One phenylalanine gave this site its character: it lay in a loop of the target, just before a strand, where a binder's aromatic and nonpolar side chains could meet it. The target was a response regulator from Nostocaceae, and the binder was a nanobody. Every structure was a computed model, and every statement about binding was inferred from such models; nothing was measured.

Target sequence: MVDTRIFIVEDEILVAREIEGHLHSLGYHVVGIAASGETALEQIAELQPNLVLVDIVLKGEQDGIAVAQQVRDRFDIPVVYLTAYVDAPTLERAKRTYPFGYILKPGLFHSKKLLKCV

Starting nanobody sequence: QVQLVESGGGSVQAGGSLRLSCAASGRTISDYTMAWFRQAPGKERENVAVIHRSLPITYYAESVKGRFTISRDNAKNTVYLQMNSLKPEDTAVYYCAADGAENFIPLHPAFMDYWGQGTQVTVSS

Computed backbone of the complex, before any changes:
């Protein structure tokens, strides 16, 4: 039995809580939520999640793609992006972080496949 | 349960073109996000292209963008990969894959529920 420990990086708290609720209903364990890249990277280092969900668009000095790159480079943890759209320039930048996939907001994600990332 | 059978592979000179087909049976492809992956000798299986089950969204690996086009024909229950300007680096076994999750664009093999057996593409210099 694998306990998937998920960290969410999302600067809109209501969105983060909605995603957390959906994940809990699917049987996942959300170990943390951060609203900025800097806070996220510090907490990810401490908490060592199995999977990080990152909103591509984050306010602050680092966007979600920069955060994802560091999650991959520093911790070797899989990343799945949260996105409302996939325009070409953003998609090109995101591709180079080798994400495991994209969850399309605001739709519900009803798959237990995230367990396979661990 | 959907069954996937790839065809159209073969040998071609660099700069040439091939069109791969992935015929589905058992279920309609309109219920699935469809993808092509490839695996070269000694390498991990990697995403090549994805076409979302319902939204007008396609995704291409950087190495193939502008050269490959994924498409589907729901009436024929078939997904295609048009491969132009082929390079020796494109030599691999190409796999068709399907995933039924909504609101998701899968890029990693672990997310794909159904796989074809693969078709060999060989590009000579």
């Amino acid at each position: 039995m694998v306990d998937t420990r998920i960290f969410i990086v999302e600067d809109e708290i209501l969105v983060a809580r909605e995603i957390e609720g959906h994940l809990h209903s699917l049987g996942y364990h959300v170990v943390g939520i951060a609203a900025s890249g800097e806070t996220a990277l510090e907490q990810i280092a401490e908490l060592q999640p199995n999977l990080v969900l990152v909103d591509i668009v984050l306010k602050g000095e680092q966007d979600g793609i920069a955060v994802a790159q560091q999650v991959r480079d520093r911790f070797d943890i899989p990343v799945v992006y949260l996105t409302a759209y996939v325009d070409a320039p953003t998609l090109e930048r995101a591709k180079r972080t080798y994400p495991f996939g994209y969850i399309l907001k605001p739709g519900l994600f009803h798959s237990k496949k995230l367990l396979k990332c661990v | 349960q959907v069954q996937l059978v790839e065809s159209g592979g073969g040998s071609v000179q660099a700069g040439g073109s091939l069109r791969l087909s992935c015929a589905a049976s058992g279920r309609t492809i309109s219920d699935y996000t469809m993808a092509w992956f490839r695996q070269a000798p000694g390498k991990e299986r990697e995403n090549v292209a994805v076409i979302h089950r319902s939204l007008p969204i396609t995704y291409y690996a950087e190495s193939v963008k502008g050269r490959f086009t994924i498409s589907r024909d729901n009436a024929k229950n078939t997904v295609y990969l048009q491969m132009n300007s082929l390079k020796p680096e494109d030599t691999a076994v190409y796999y068709c894959a399907a995933d039924g999750a909504e609101n998701f664009i899968p890029l990693h093999p672990a997310f794909m529920d159904y796989w074809g057996q693969g078709t060999q593409v060989t590009v000579s210099s």

Numbering ran sequentially along each chain. The phenylalanine was target Phe100. Beside it ran the strand residues Gly101, Tyr102 and Ile103, then Leu104 in a loop. Basic residues ringed this nonpolar strip: Lys95 on one helix, Lys113 and Lys116 on another. In the starting design, the binder's CDR3 loop covered most of the site. Its Phe104 packed against the strand, Ile105 and Leu107 paired with it through their backbones, and Asp99 and Asp113 formed salt bridges with target Lys113. From CDR2, Tyr59 packed on target Lys95 and Tyr102. The starting design was the first incumbent.

### Variant 1: Ile57Val, His108Leu, Phe111Leu

In the incumbent, Ile57 in CDR2 made only slight contact with target Leu104. His108 in CDR3 packed on Phe100 and paired with it backbone to backbone. Phe111 spread over target Val80, Phe100, Lys113, Leu114 and Cys117. The three mutations together gave a predicted loss, and the incumbent stayed. Val57 moved to target Tyr85, Leu108 kept its packing on Phe100 but not the backbone pairing, and Leu111 held only Lys113 and Cys117. The shorter reach of Leu111, which no longer met Phe100, may have contributed.

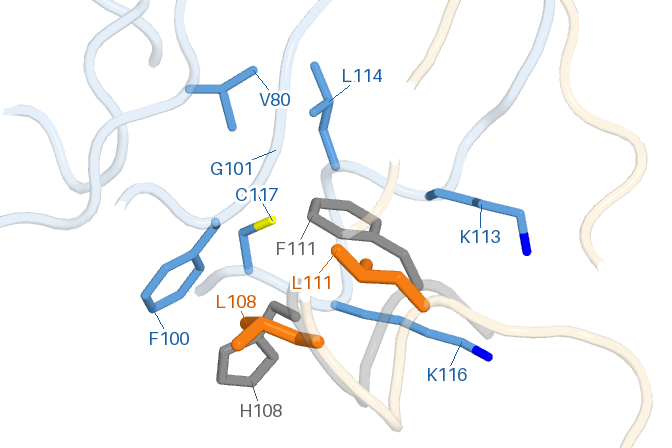
Close-up of Phe111Leu and His108Leu, with old side chains gray, new ones orange and target residues blue, among them Phe100, Lys113 and Cys117. Throughout, dashed lines are the polar contacts of just the one model drawn; a bond that most other predictions lack is treated as absent in the text.

### Variant 2: Asp99Asn, Phe104Trp

Asp99 in CDR3 formed a salt bridge with target Lys113, while Phe104 packed on Gly101, Tyr102, Ile103 and Phe109. With both mutations the nanobody was a poorer predicted binder, so the incumbent was kept. The modelled pose shifted. Asn99 held no steady contact, and Trp104 reached Val80, Tyr102 and Ile103. Asparagine is neutral, so the lost charge pairing with Lys113 was a likely part of the cost, though the tryptophan could not be ruled out.

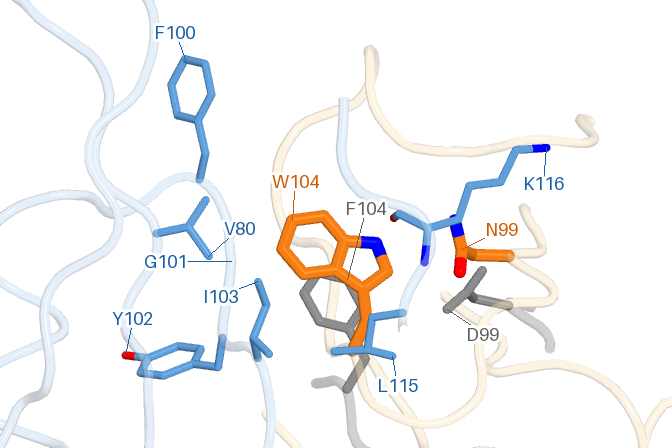
Close-up of Phe104Trp and Asp99Asn, with target residues including Val80, Tyr102 and Ile103.

### Variant 3: Tyr59Asp, His108Ile

Tyr59 lay in CDR2 against target Lys95 and Tyr102; His108 still packed on and paired with Phe100. This variant brought a predicted gain and became the incumbent, carrying Asp59 and Ile108 forward. Asp59 stayed on Lys95 but left Tyr102, and Ile108 packed on Phe100 without the backbone pairing. An acid beside a lysine is a favorable charge match, which may have helped, but the two mutations were not separated.

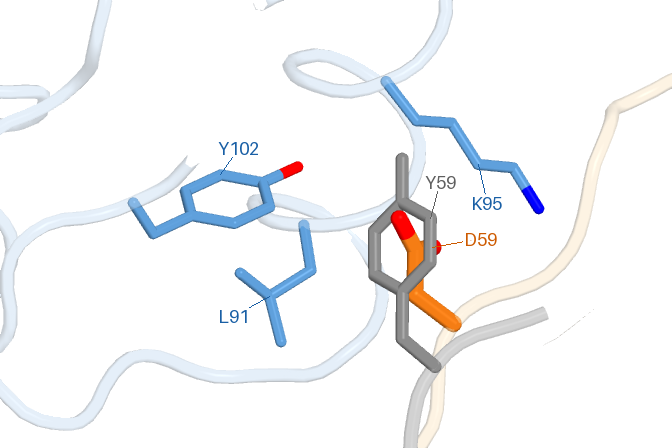
Close-up of Tyr59Asp, with target residues Leu91, Lys95 and Tyr102.

### Variant 4: Leu107Ile, Asp113Phe

Leu107, in the middle of CDR3, packed on target Pro99, Phe100, Gly101 and Tyr102 and paired with the Phe100 backbone. Asp113, at the loop's far end, formed a salt bridge with Lys113. A large predicted loss followed, and the incumbent stood. The model could not place this variant reliably, so its new contacts could not be read. Phenylalanine carries no charge to answer Lys113, one plausible cause; the isoleucine may have added another.

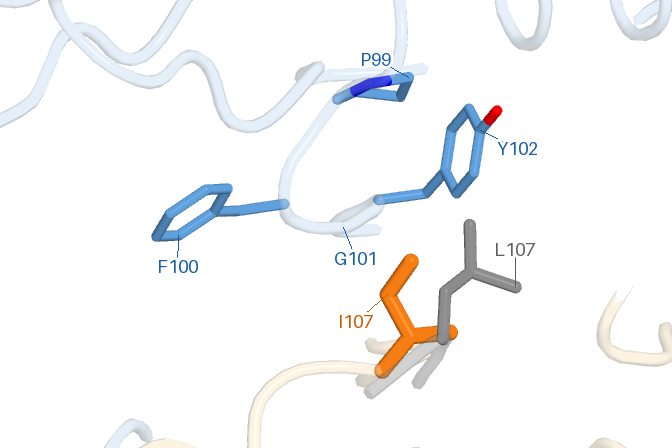
Close-up of Leu107Ile, with target residues Pro99, Phe100, Gly101 and Tyr102.

### Variant 5: Asp59Phe, Ala110Ile, Phe111Leu

Asp59 packed on target Lys95. Ala110 in CDR3 packed on Lys116 and hydrogen-bonded to it through its own backbone. Phe111 covered Phe100, Lys113, Leu114 and Cys117. The triple change made a better predicted binder, and Phe59, Ile110 and Leu111 all went forward in the new incumbent. Phe59 now packed on Leu91 and Tyr102, Ile110 stayed on Lys116 without the hydrogen bond, and Leu111 kept Phe100, Lys113 and Cys117 while adding Lys116. More nonpolar surface at 59, facing Leu91 and Tyr102, was a reasonable explanation, but credit remained shared.

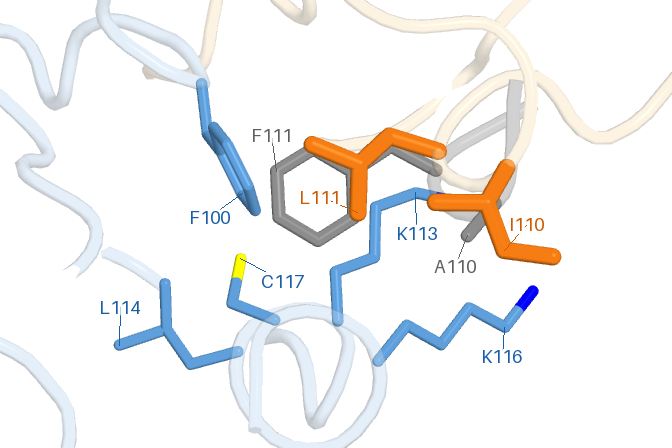
Close-up of Phe111Leu and Ala110Ile, with target residues including Phe100, Lys113 and Lys116.

### Variant 6: Phe104Trp, Ile105Tyr

Phe104 now packed on Gly101, Tyr102, Ile103, Phe109 and Lys113. Its neighbor Ile105 packed on target Tyr102 and Leu104 and paired with the Tyr102 backbone. Together the mutations caused a large predicted loss; the incumbent was unchanged. No dependable placement emerged from the model. Both new side chains were bulkier than the old ones, and the space along the strand may not have accommodated them.

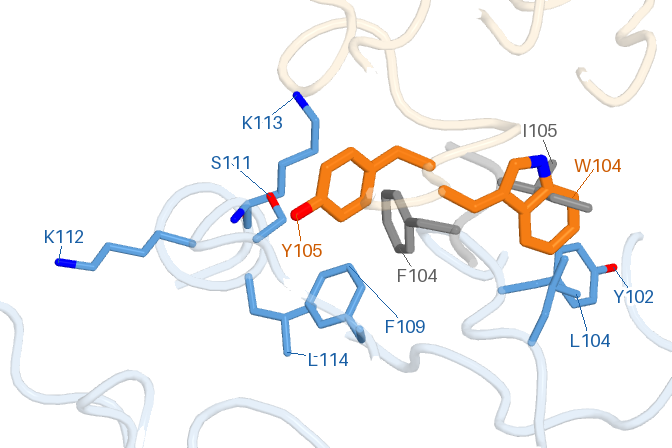
Close-up of Phe104Trp and Ile105Tyr laid onto the earlier design's pose, with target residues including Tyr102, Leu104 and Phe109.

### Variant 7: Phe59Gln, Leu111Asp

Phe59 packed on target Leu91 and Tyr102. Leu111 sat over Phe100, Lys113, Lys116 and Cys117, with its backbone hydrogen-bonded to Lys113. The double mutant was a far poorer predicted binder, and the incumbent held. Again the modelled position was too uncertain to yield contacts. Both mutations put polar groups where nonpolar ones had packed, a likely penalty beside Leu91 and Phe100, even with lysines near position 111.

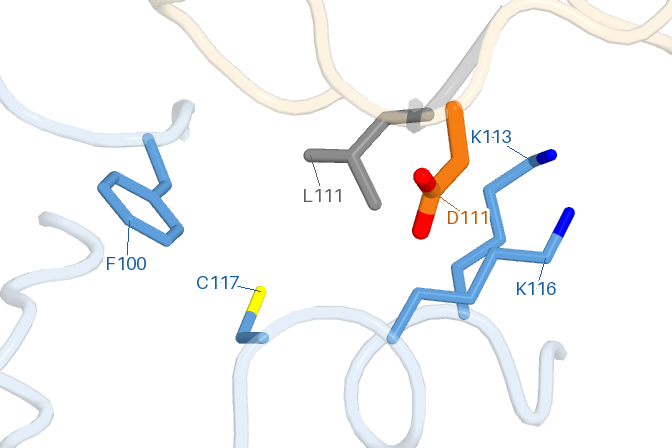
Close-up of Leu111Asp laid onto the earlier design's pose, with target residues Phe100, Lys113, Lys116 and Cys117.

### Variant 8: Asp99Tyr, Leu107Asp

Asp99 held its salt bridge with target Lys113, and Leu107 packed on Gly101 and Tyr102 while pairing with the Phe100 backbone. The predicted loss was large, leaving the incumbent in place. The model gave no trustworthy arrangement for either new side chain. The mutations removed a negative charge near Lys113 and introduced one where a nonpolar side chain had packed; both changes seemed unfavorable, and neither was isolated.

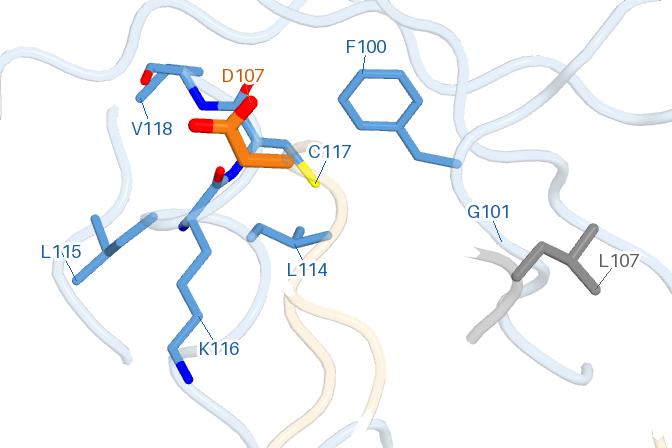
Close-up of Leu107Asp laid onto the earlier design's pose, with target residues including Phe100, Gly101 and Lys116.

### Variant 9: Asn103Gly, Ile105Phe

Asn103, near the tip of CDR3, paired with the Leu104 backbone, packed on Gly107 and Leu108, and used its side chain to hydrogen-bond to the Leu108 backbone. Ile105 kept its place on Tyr102 and Leu104. Predicted binding fell by a large margin, and the incumbent survived. Where the new residues would sit remained unresolved. Glycine has no side chain with which to replace the packing of Asn103, which may explain part of the loss; Phe105 was an equally open suspect.

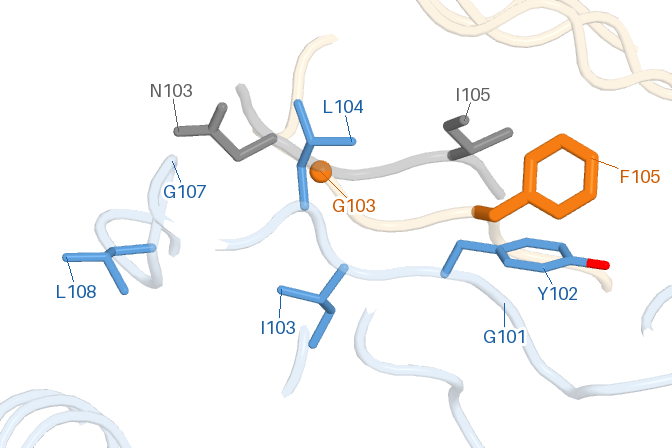
Close-up of Asn103Gly and Ile105Phe, with target residues including Tyr102, Leu104 and Leu108.

### Variant 10: His52Val, Phe104Val, Ile105Gln

His52 in CDR2 packed on target Leu104, Phe104 covered the strand and reached Phe109 and Lys113, and Ile105 lay on Tyr102 and Leu104. All three mutations together produced a far poorer predicted binder, so nothing was carried forward. The modelled complex was not reliable enough to show new contacts. Valine is smaller than phenylalanine and has no ring, so it probably left the strand less well covered, but three simultaneous mutations blurred the cause.

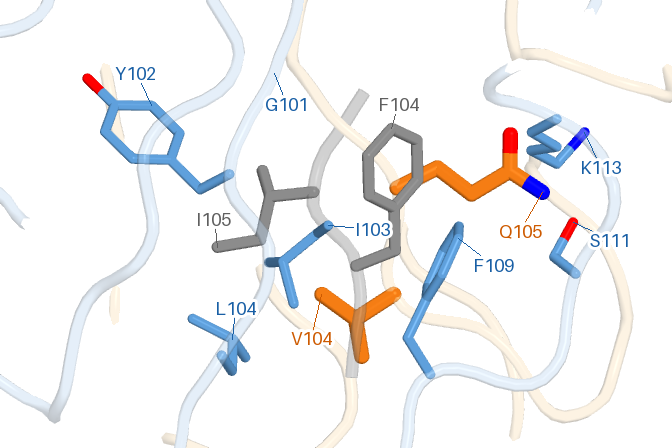
Close-up of Phe104Val and Ile105Gln laid onto the earlier design's pose, with target residues including Tyr102, Ile103 and Phe109.

### Variant 11: Asp99Leu, Ile110Leu

Asp99 made the salt bridge with target Lys113, and Ile110 packed on Lys116. This pair gave a large predicted loss, and the incumbent remained. Leu99 still packed on Lys113, while Leu110 kept Lys116 and gained a hydrogen bond to it from its own backbone. Elsewhere, Leu111 lost Phe100 and the Asn103 side chain lost its hydrogen bond to Leu108. Leucine could touch Lys113 but not balance its charge, the likeliest weakness visible here.

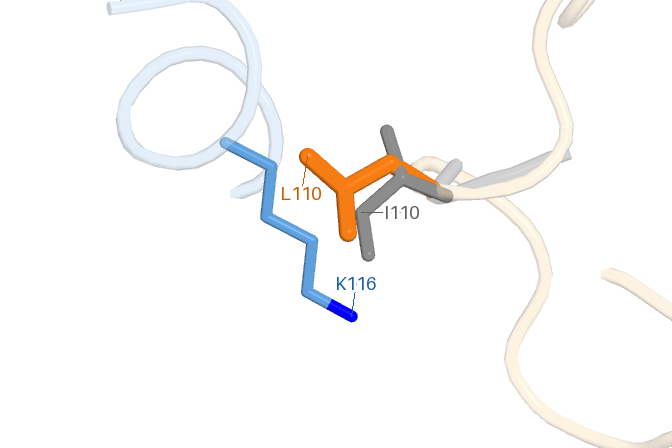
Close-up of Ile110Leu, with target residue Lys116.

### Variant 12: Phe59Tyr, Asn103Tyr

Phe59 packed on target Leu91 and Tyr102, and Asn103 held Leu104, Gly107 and Leu108. The result was a large predicted loss, with the incumbent retained. Tyr59 packed on Lys95 instead. Tyr103 kept the backbone pairing with Leu104 and the packing on Gly107 and Leu108, but not the side-chain hydrogen bond to the Leu108 backbone. Lost nonpolar contact at 59 may have mattered, though these contacts hardly accounted for so large a drop.

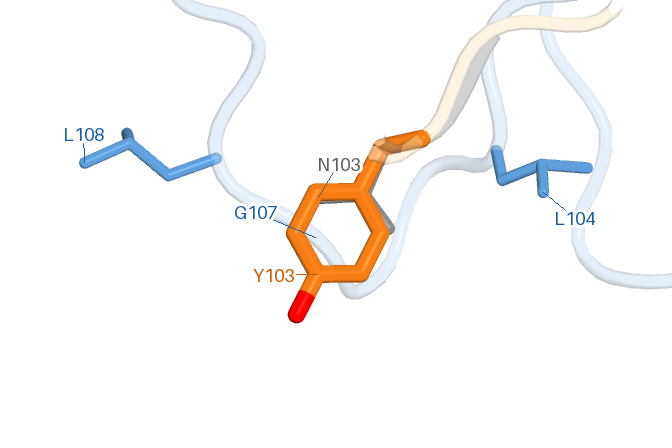
Close-up of Asn103Tyr, with target residues Leu104, Gly107 and Leu108.

### Variant 13: Asn103Tyr, Ile108His

Asn103 had the same contacts as before, and Ile108 packed on target Phe100. This combination was a better predicted binder and became the incumbent, with Tyr103 and His108 carried forward. Tyr103 paired with the Leu104 backbone and packed on Lys105 and Leu108. His108 packed on Phe100 and regained the backbone pairing there. Tyrosine's larger surface may have helped, but the same mutation had been present in Variant 12, so its value appeared to depend on its partners.

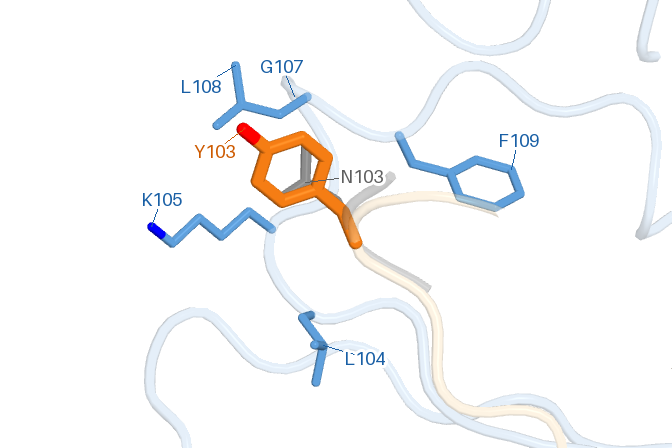
Close-up of Asn103Tyr, with target residues including Leu104, Lys105 and Leu108.

### Variant 14: Phe59Tyr, His108Asn, Leu111Phe

Phe59 now packed on target Leu91, Glu92 and Lys95. His108 packed on and paired with Phe100, and Leu111 lay on Phe100, Lys113 and Cys117. The three mutations yielded a predicted loss, and the incumbent stayed. Tyr59 kept only Lys95, Asn108 preserved both of its contacts with Phe100, and Phe111 added Val80 and Leu114. Wider contact at 111 therefore did not rescue the variant; the loss of Leu91 at position 59 was one possible reason.

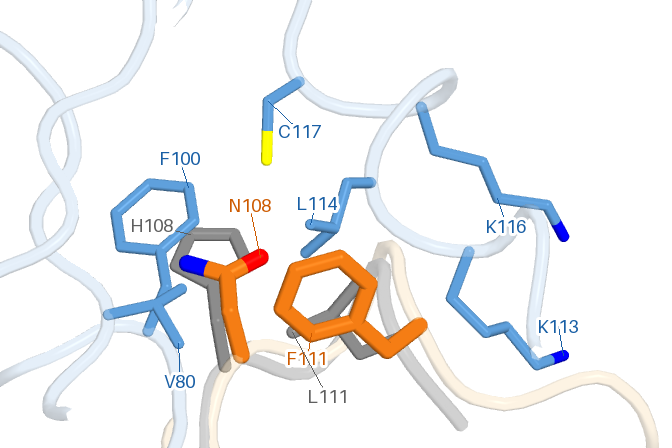
Close-up of Leu111Phe and His108Asn, with target residues including Val80, Phe100 and Leu114.

### Variant 15: Tyr103Leu, His108Ala, Ile110Val

Tyr103 paired with target Leu104 and packed on Lys105 and Leu108, while His108 and Ile110 both packed on Phe100. Here the outcome was a poorer predicted binder, and the incumbent was kept. Leu103 retained those contacts and added packing on Leu104. Ala108 kept both its packing and its pairing with Phe100, and Val110 still touched that ring. The contacts did not explain the loss, although all three new side chains were smaller.

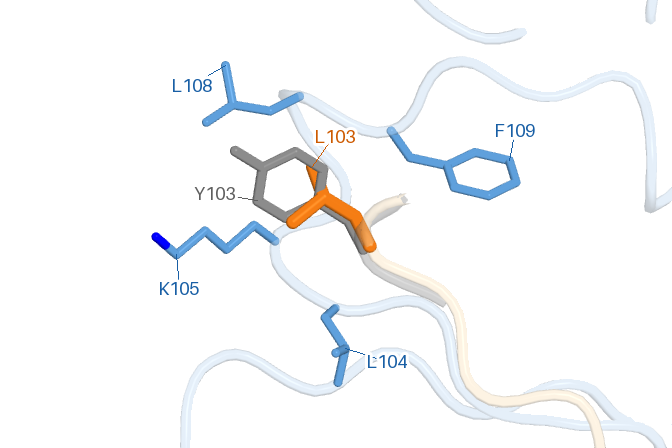
Close-up of Tyr103Leu, with target residues Leu104, Lys105, Leu108 and Phe109.

### Variant 16: Tyr103Leu, Phe104Val, Ile105Thr

Tyr103 sat on target Lys105 and Leu108, Phe104 on Tyr102, Ile103, Phe109 and Lys113, and Ile105 on Tyr102 and Leu104. Changing all three neighbors brought a large predicted loss, and the incumbent was not replaced. The model left their positions in doubt. The mutations removed two aromatic rings and made position 105 more polar, so weaker nonpolar packing was a fair inference, without a single culprit.

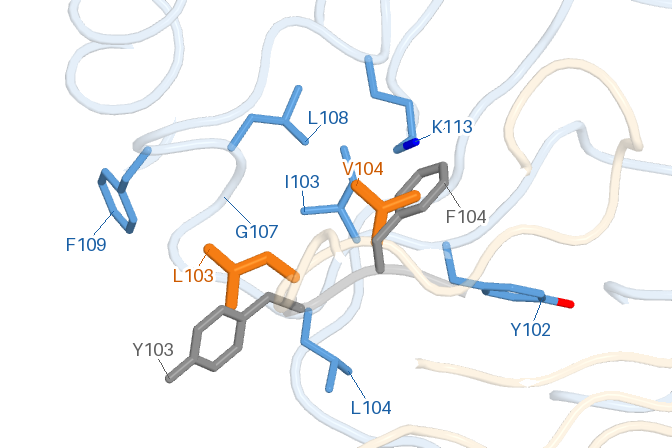
Close-up of Tyr103Leu and Phe104Val, with target residues including Tyr102, Ile103 and Leu108.

### Variant 17: Tyr103Gln, His108Val

Tyr103 and His108 had the contacts described for the incumbent. The new pair was a far poorer predicted binder, and the incumbent stood. Gln103 kept the backbone pairing with target Leu104 but no longer packed on Lys105 or Leu108. Val108 packed on Phe100 without the backbone pairing, and Ile110 also left that ring. Glutamine, polar and without a ring, probably covered the target less well than tyrosine.

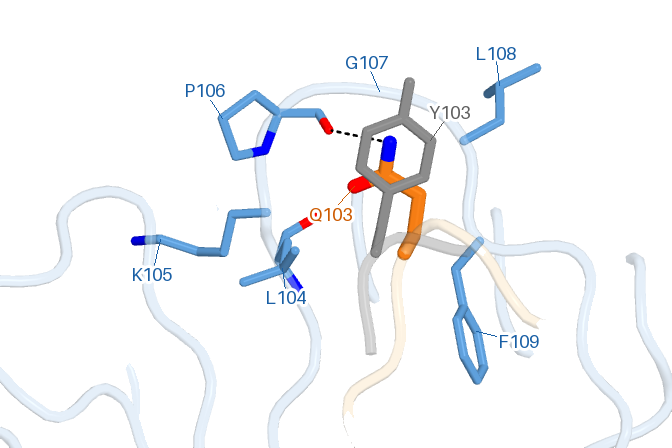
Close-up of Tyr103Gln, with target residues including Leu104, Lys105 and Leu108.

### Variant 18: Phe59Lys, Ile105Leu, His108Leu

Phe59 packed on target Leu91, Glu92 and Lys95, Ile105 on Tyr102 and Leu104, and His108 on Phe100. A large predicted loss resulted, so the incumbent again remained. No new contacts could be read with confidence. Lys59 would have brought a positive charge close to target Lys95, a probable source of repulsion, but the other two mutations may have contributed.

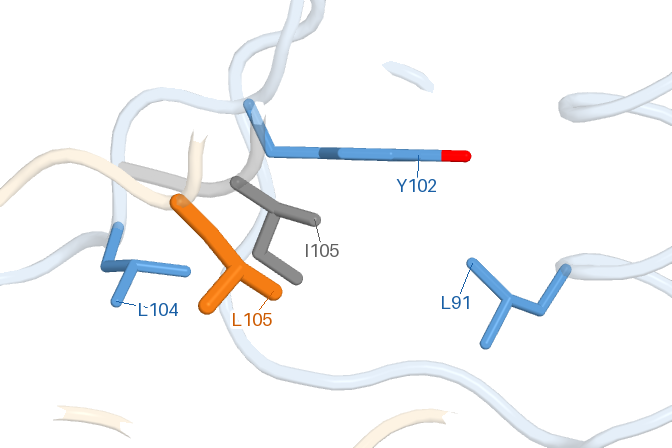
Close-up of Ile105Leu, with target residues Leu91, Tyr102 and Leu104.

### Final design

The best design overall was Variant 13. It differed from the starting nanobody by Tyr59Phe, Asn103Tyr, Ala110Ile and Phe111Leu, and was a far better predicted binder than that start.

Final nanobody sequence: QVQLVESGGGSVQAGGSLRLSCAASGRTISDYTMAWFRQAPGKERENVAVIHRSLPITFYAESVKGRFTISRDNAKNTVYLQMNSLKPEDTAVYYCAADGAEYFIPLHPILMDYWGQGTQVTVSS

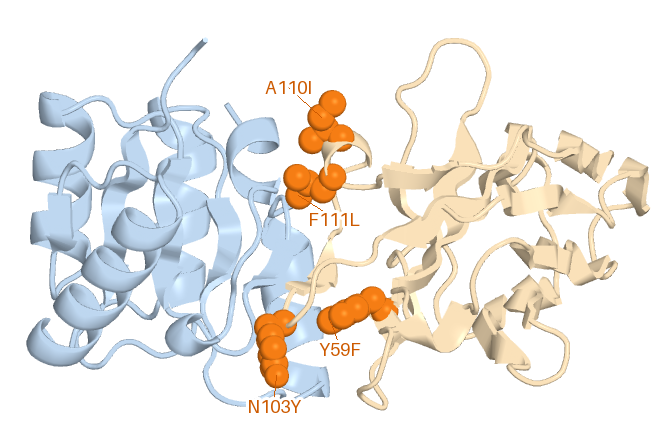
The whole final complex, with the target pale blue, the binder pale orange and the side chains that differ from the start shown as orange spheres.

### What this target wanted from a binder

The predictions favored a nonpolar CDR3 center framed by acids. At binder position 104, phenylalanine against target Tyr102, Ile103 and Phe109 outperformed every variant containing tryptophan or valine. At 105, isoleucine on Tyr102 and Leu104 was never improved upon: tyrosine, phenylalanine, glutamine, threonine and leucine all appeared in large predicted losses. Leucine at 107 likewise outlasted isoleucine and aspartate. These mutations always came with others, so the pattern was suggestive rather than proven.

Acids were favored near target Lys113. Asparagine, tyrosine and leucine at 99 all came with predicted losses, as did phenylalanine at 113, consistent with a need for negative charge.

At 59, the predictions favored phenylalanine, which could pack on Leu91. Aspartate had served in an earlier incumbent, but tyrosine, glutamine and lysine each accompanied losses once phenylalanine was in place. Tyrosine at 103 worked alongside His108, not alongside Tyr59; glycine, leucine and glutamine there did not help.

Position 108, against Phe100, was less clear. Histidine was in the final design and isoleucine in earlier incumbents, while leucine, asparagine, alanine and valine appeared only in losses. At 110, isoleucine was favored over leucine or valine, again in combinations. At 111, leucine took part in both a loss and a gain, so its neighbors seemed to matter; aspartate there came with a large loss. Overall, the predictions advised against polar or charged replacements in the nonpolar center, loss of the acids facing Lys113, and added positive charge beside Lys95.